The target is a DUF559 domain-containing protein from Rathayibacter, possibly one domain of it: MRVALVLAGVSGIEANVEIFHAGAFLGRVDLCIPSVRVIVEYHGDYHRVERDRWRRDRARIGRLRAAGYVVIELTGDDLADLPSVVAQVHAAIRR

The starting binder is a nanobody (VHH): QVQLQESGGGLVQAGGSLRVSCAASGRPSFVILMAWFRQAPGKEREFLAAMFGGGRAYYGDSVRGRFTISRDYAKNSVDLQLDGLRPEDTAVYYCAALVVELDDDSPDFKLYWGQGTQVTVSS

This is the structural model for those sequences.
């Protein structure tokens, strides 16, 4: 599913998609851009999630990163400071 | 490059409504999210609302229940409906887009801003 502002010629965006690597299920993610191996996850009010849910999320994210995906995690605080998000992503991609 | 153009601002009486729109144009890009901010003179820029790539909407606490973000697929725009306006809502309203662009098969994350549209609420 695309955002309304996706410009002409952009494709390969998948929403609410299951990710597999070498036949193993790694997790379901909010958005995936397979051509550049980017995953975007929005975590709403994460400070109120249960400990078990938090642990499962960390393990899932860890598996996705180990499979070579750049995983961008956005929280409500990140939405207020988008330039900081961009800077963090640039630093992660350079590695 | 991506260009963002806001429209729909103006002068309105307290209690009134306005709809501001943000249209995107330019190079093909994958839009991760579109967001609305505002900034009044002498204040820091304030987050209002965002539309995430899958259609999910998020709102800042100060405007929850009064402002509504939505997509207009026909106009390729993200709109913010401003209801129950108060003089303290007077500000320049800015659109931002966080996008992914491919430069030589490498992803690059960029943040674009519009020029802003003035909303003035009279008492």
């Amino acid at each position: 599913m695309r955002v309304a502002l996706v410009l002409a010629g952009v494709s390969g965006i998948e929403a609410n998609v299951e990710i597999f690597h070498a036949g193993a299920f790694l997790g379901r993610v909010d958005l995936c851009i397979p051509s550049v191996r980017v995953i975007v996850e929005y975590h709403g009010d994460y400070h109120r999630v249960e400990r078990d849910r938090w642990r499962r999320d960390r393990a899932r994210i860890g598996r996705l990163r180990a499979a070579g995906y750049v995983v961008i995690e956005l929280t409500g605080d990140d939405l207020a400071d988008l330039p900081s998000v961009v800077a963090q992503v640039h630093a992660a991609i350079r590695r | 490059q991506v260009q963002l153009q806001e429209s729909g601002g103006g002068l309105v009486q307290a209690g009134g409504s306005l709809r501001v729109s943000c249209a995107a144009s330019g190079r093909p890009s994958f839009v991760i999210l579109m967001a609305w901010f505002r900034q009044a003179p002498g204040k820091e820029r304030e987050f209002l609302a965002a539309m995430f790539g899958g259609g999910r909407a998020y709102y800042g606490d100060s405007v929850r229940g009064r402002f509504t973000i939505s997509r207009d697929y026909a106009k390729n725009s993200v709109d913010l409906q401003l209801d129950g306006l108060r003089p303290e809502d007077t500000a320049v309203y800015y659109c931002a887009a966080l996008v992914v662009e491919l430069d030589d098969d490498s992803p690059d994350f960029k943040l674009y801003w519009g020029q802003g549209t003035q909303v003035t609420v009279s008492s």

The site is largely hydrophobic. The target presents strand residues such as L31, I33, V38, V40, Y42 and I72 beside a helical stretch from L79 to I93, with loop residues including I13, D30 and V36 nearby. The nanobody meets this surface with its three complementarity-determining regions (CDRs) and part of its framework. Both chains are numbered sequentially, without an antibody numbering scheme. All structures and binding effects described here are computed, and none is measured.

The first candidate substitutes V to I at position 31, in CDR1, and its predicted grip on the target neither tightens nor loosens. The valine packs against target V3, whereas the isoleucine reaches target L5. One small hydrophobic contact appears to be traded for an equivalent one, and the starting sequence remains the working design.

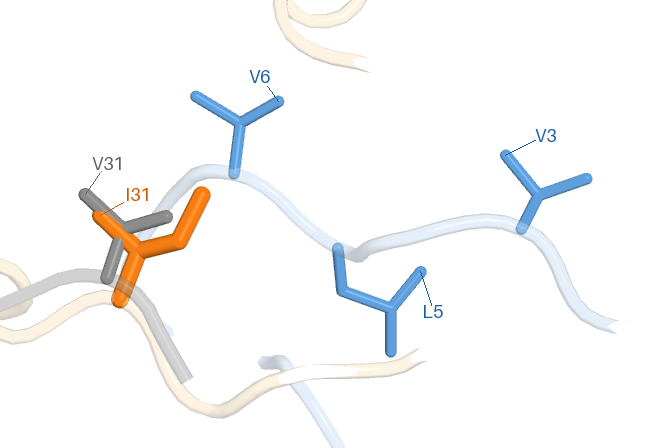
V to I at binder position 31 beside target V3, L5 and V6, with the old side chain in gray, the new one in orange and target residues in blue. The close-ups each come from a single predicted structure, whose polar contacts are dashed; the description keeps to bonds found in a majority of the models.

The effect of F to L at position 109, in CDR3, is predicted to be favorable. The phenylalanine lies against target V38, I72, V89 and I93. The leucine keeps I72, V89 and the backbone hydrogen bond to target H90, while exchanging V38 and I93 for V86. The pose shifts as well: binder F30, L98 and V100 gain target G12, L74 and V38, respectively, and binder F37 leaves target A80. A smaller, aliphatic side chain may let the whole nanobody settle more closely. This candidate becomes the working design.

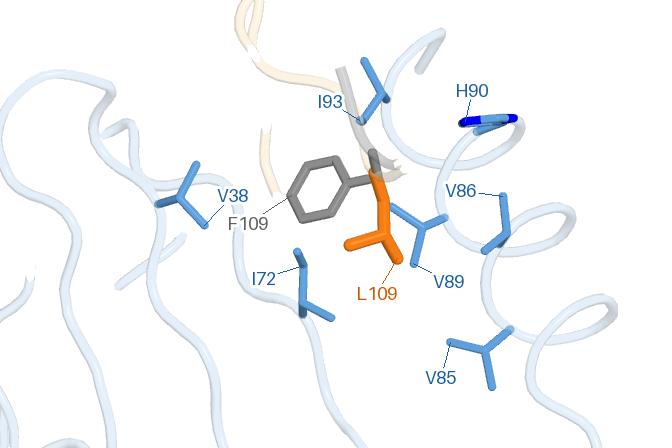
F to L at binder position 109, with target V38, I72, V86, V89, H90 and I93.

Introduced into the working design, Y to R at position 58, in CDR2, preserves predicted binding. The tyrosine touches target Y42, G44, G76 and L79, and the arginine retains Y42 and L79. Its long aliphatic stem plausibly supplies enough of the packing that the ring provides. With no advantage in the exchange, the tyrosine stays.

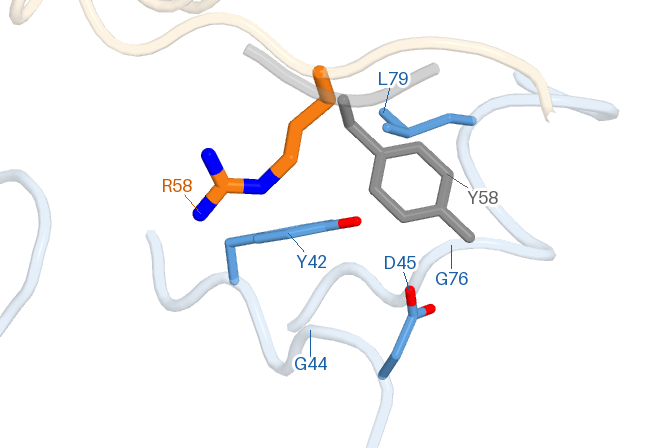
Y to R at binder position 58, with target Y42, G44, G76 and L79.

With L to Y at position 102, in CDR3, the predicted affinity is lower than that of the working design. Both side chains rest on target V36, and binder P107 even gains a contact with target V70, so the contacts do not explain the decline. The leucine is retained.

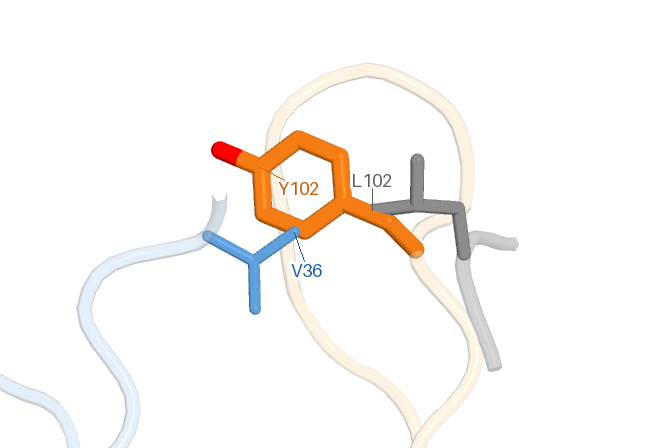
L to Y at binder position 102, with target V36.

The computed outcome of D to Q at position 108, in CDR3, is no change in engagement of the target. The aspartate forms a hydrogen bond with target H90, which the glutamine only grazes, and binder L98 loses its contact with target L74. This side-chain hydrogen bond therefore seems to contribute little, although the working design keeps the aspartate.

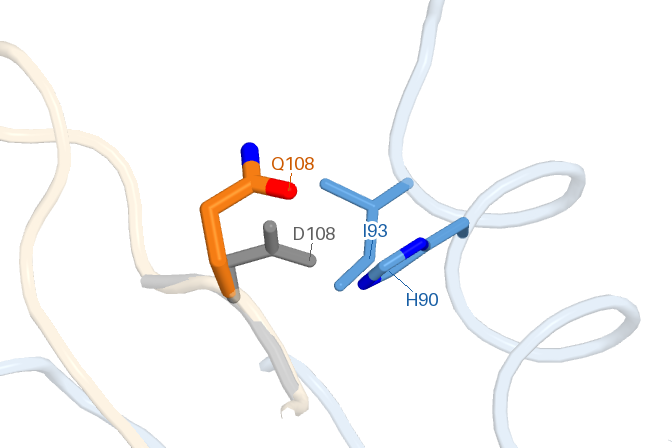
D to Q at binder position 108, with target H90 and I93.

For the binder carrying V to W at position 31, the modelled association is disfavored relative to the working design. In the current pose, the valine contacts target L7. The tryptophan instead packs against target V10 and forms a hydrogen bond to the backbone of target A8, while neighboring binder F30 moves from target G12 to S11. Since isoleucine is tolerated here, the bulk of the indole may disturb the local fit by more than its new contacts repay. The valine stays.

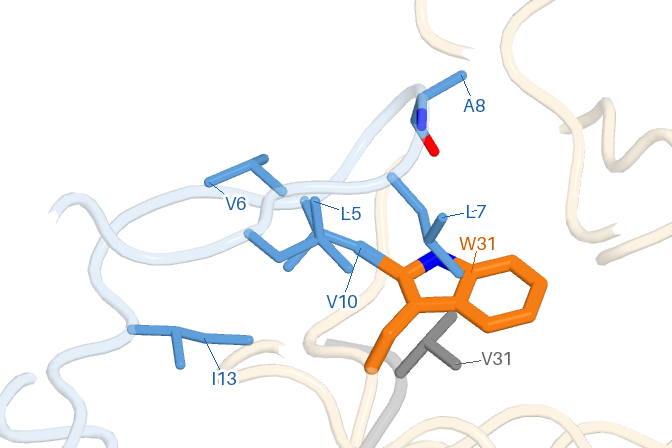
V to W at binder position 31, with target L7, A8, V10 and I13.

The next candidate substitutes L to A at position 111, in CDR3, and its predicted grip loosens. The leucine covers target L82 and P83, whereas the alanine makes only marginal contact with target V86. A methyl group is probably too short to bury this hydrophobic part of the helix, and the substitution is discarded.

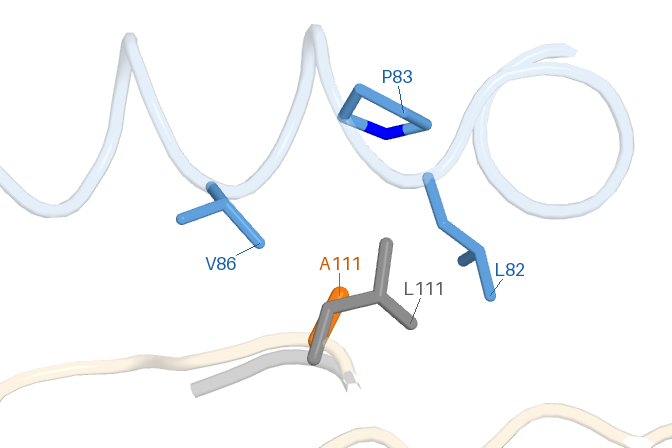
L to A at binder position 111, with target L82, P83 and V86.

The effect of S to D at position 29, in CDR1, is favorable in the prediction. The serine brushes target L5 and V6, and the aspartate is just as lightly engaged with target S11. No salt bridge appears, and binder L98 loses its packing against target L74, so the contacts leave the gain unexplained. D29 joins L109 in the working design.

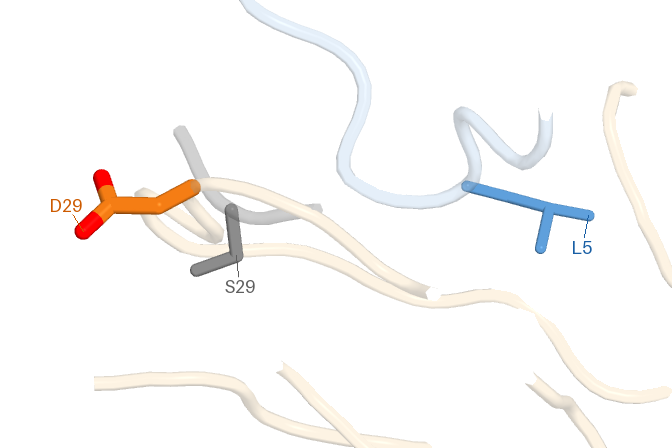
S to D at binder position 29, with target L5.

Placed in this working design, P to Y at position 28, in CDR1, greatly loosens predicted binding. The proline has no persistent contact with the target. The tyrosine packs against target L5 and makes hydrogen bonds to the backbone of L5 and V6, but binder I32 loses target L31 and binder R56 loses target Y42. Proline restricts the backbone and may hold CDR1 in a useful shape, or the added ring may pull the binder out of position. The proline is kept.

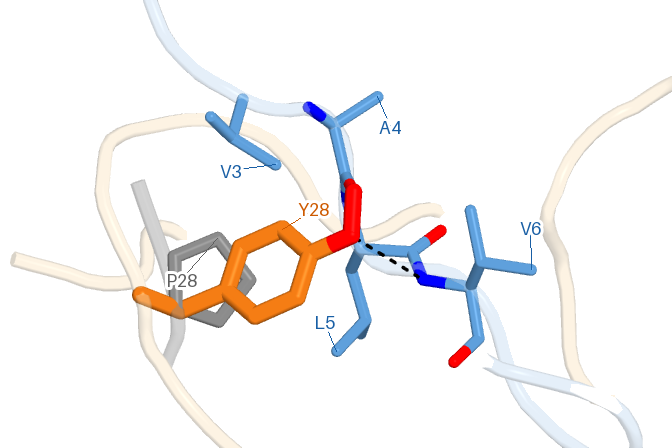
P to Y at binder position 28, with target V3, A4, L5 and V6.

With G to L at position 53, in CDR2, the computed affinity is lower than that of the working design. The glycine only just reaches target L31, while the leucine packs against target I13. That contact is chemically reasonable, so the cost may lie in the loop, where glycine permits backbone angles that leucine adopts poorly. The glycine remains.

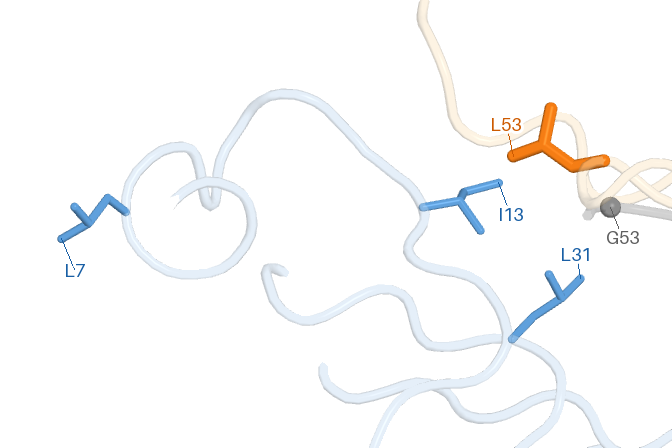
G to L at binder position 53, with target L7, I13 and L31.

The predicted outcome of G to R at position 55, in CDR2, is an improvement in engagement. Neither residue holds a stable contact with the target. Elsewhere, binder F30 gains target V36 and binder A50 gains target L79, while binder R56 and Y58 lose target Y42 and G76, respectively. Any benefit is presumably indirect, perhaps through loop shape or overall charge. R55 is carried forward together with D29 and L109.

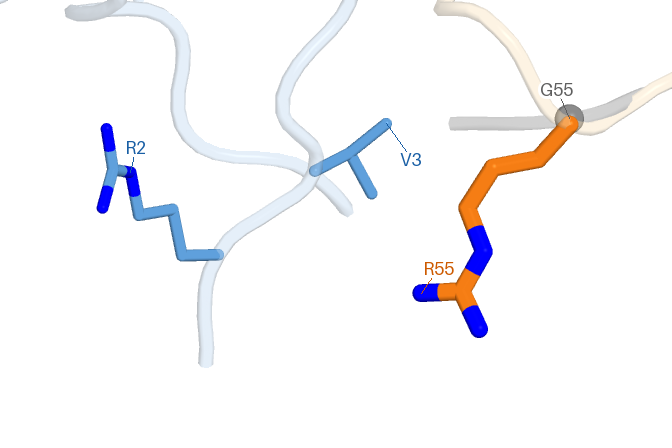
G to R at binder position 55, with target R2 and V3.

For the binder carrying F to V at position 52, in CDR2, the predicted association is less favorable than for the working design. The phenylalanine spans target D30, L31, V40, Y42 and L74, whereas the valine scarcely reaches L31. Binder I32 also loses target L31, and a regained backbone hydrogen bond from binder L109 to target H90 does not compensate. Valine seems too short for this position, and the phenylalanine stays.

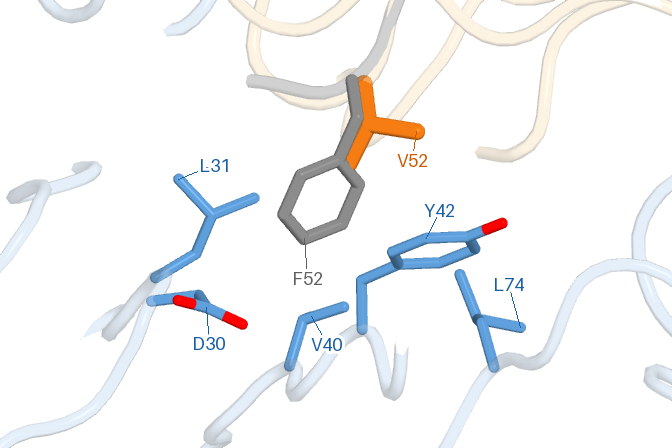
F to V at binder position 52, with target D30, L31, V40, Y42 and L74.

The substitution G to L at position 53 is tested again, now with R55 present, and the modelled grip loosens. The leucine packs against both target I13 and L31, where the glycine merely skims L31. The same result in both backgrounds supports the inference that the loop is better served by glycine than by extra packing, and the working design is unchanged.

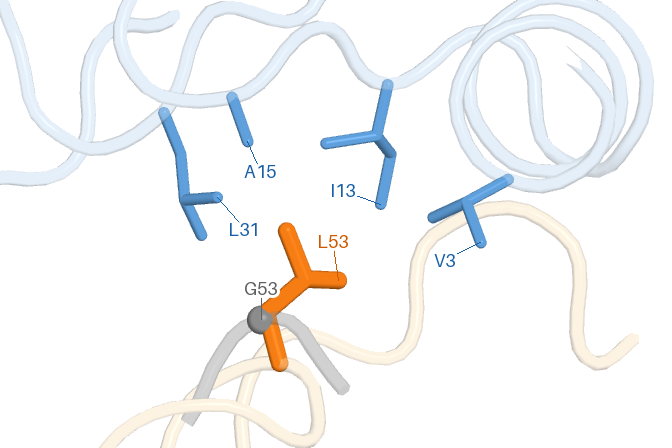
G to L at binder position 53 in the R55 background, with target V3, I13, A15 and L31.

The effect of F to L at position 52 on predicted binding is neutral. Of the phenylalanine's partners, the leucine retains only target L31, and binder I32 and A50 lose target L31 and L79, respectively. An aromatic ring thus appears dispensable. Leucine may succeed where valine falls short because it still packs properly against L31, though the contacts do not show why the other losses cost so little. The phenylalanine is retained.

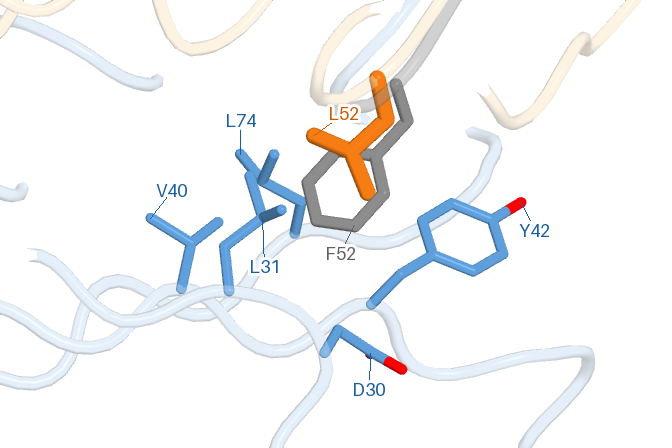
F to L at binder position 52, with target D30, L31, V40, Y42 and L74.

Introduced into the working design, I to L at position 32, in CDR1, sharply weakens predicted binding. The isoleucine packs against target L31 and V40, while the leucine makes only glancing contact with L31. The pose shifts, and binder F30, F52 and V100 lose target V36, L31 and V38, respectively. New contacts from binder F30 to target L7 and L31, and a hydrogen bond from binder R56 to the backbone of target Y42, do not offset this. Because the two side chains are isomers, the fit probably depends on the branch near the backbone in isoleucine, which is kept.

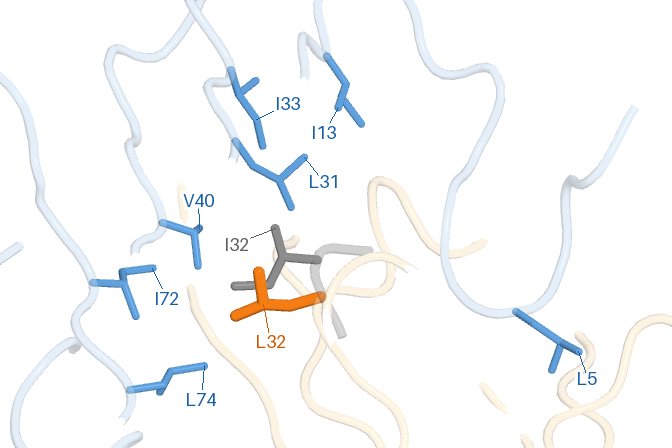
I to L at binder position 32, with target L31, I33, V40, I72 and L74.

With G to T at position 54, in CDR2, the predicted affinity matches that of the working design. Neither residue engages the target consistently, and the loss of packing between binder F30 and target V36 has no evident cost. The position appears to tolerate a small polar side chain, but the substitution is not adopted.

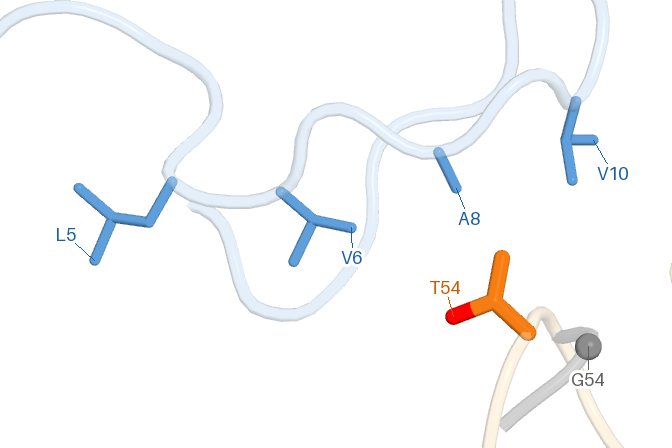
G to T at binder position 54, with target L5, V6, A8 and V10.

The computed outcome of L to D at position 98, in CDR3, is a large loss of engagement. The leucine packs against target L82, whereas the aspartate variant cannot be placed reliably on the target, so its contacts are unknown. A likely cause is the cost of burying a negative charge against a hydrophobic surface. The leucine stays.

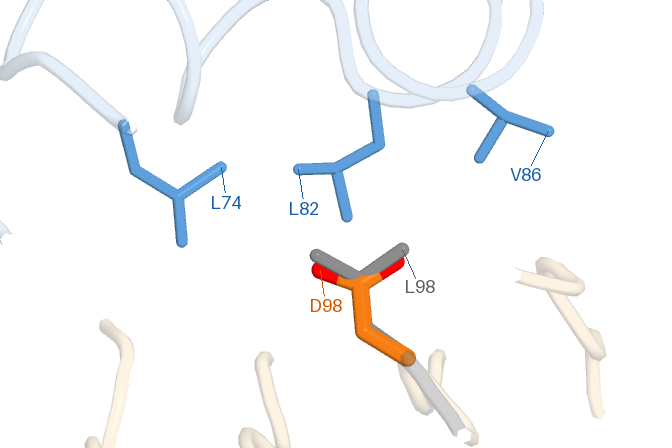
L to D at binder position 98, overlaid on the working design's pose, with target L74, L82 and V86.

The best design overall combines F to L at position 109, S to D at position 29 and G to R at position 55. It is predicted to bind far better than the starting nanobody, and its modelled interface is of moderate confidence.

Its sequence is: QVQLQESGGGLVQAGGSLRVSCAASGRPDFVILMAWFRQAPGKEREFLAAMFGGRRAYYGDSVRGRFTISRDYAKNSVDLQLDGLRPEDTAVYYCAALVVELDDDSPDLKLYWGQGTQVTVSS

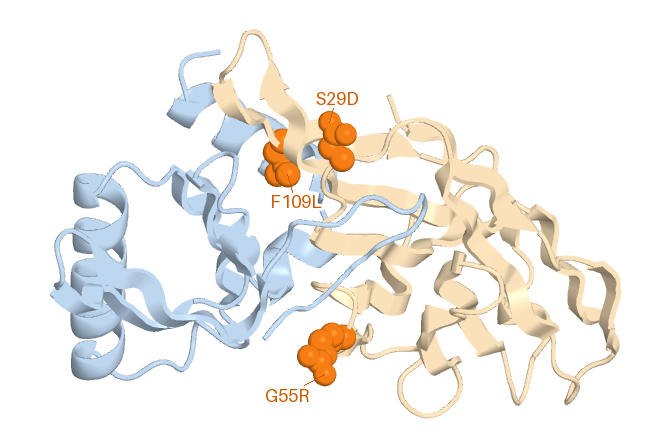
The final complex, with the target in pale blue, the binder in pale orange and the side chains that differ from the start as orange spheres.

The predictions favor a binder that covers the target's strands and helical stretch with well-fitted hydrophobic side chains. On the strands, binder position 32 calls for isoleucine against target L31 and V40, and position 52 for phenylalanine or leucine. Toward the helical stretch, leucine is favored at 109 against target I72, V86 and V89, and at 98 and 111 against target L82. Leucine also suits position 102, over target V36. Binder F30, F37, F47 and V100 add packing and binder R56 forms a salt bridge with target D30, although none of these is tested by substitution.

Away from this core, the predictions favor aspartate at binder position 29 and arginine at 55, for reasons that remain uncertain, and tolerate modest or polar replacements at 31, 54, 58 and 108. They disfavor a negative charge at 98, shortening to valine at 52 or alanine at 111, leucine in place of I32 or G53, and large aromatic side chains at 28, 31 and 102, even where these bring new contacts.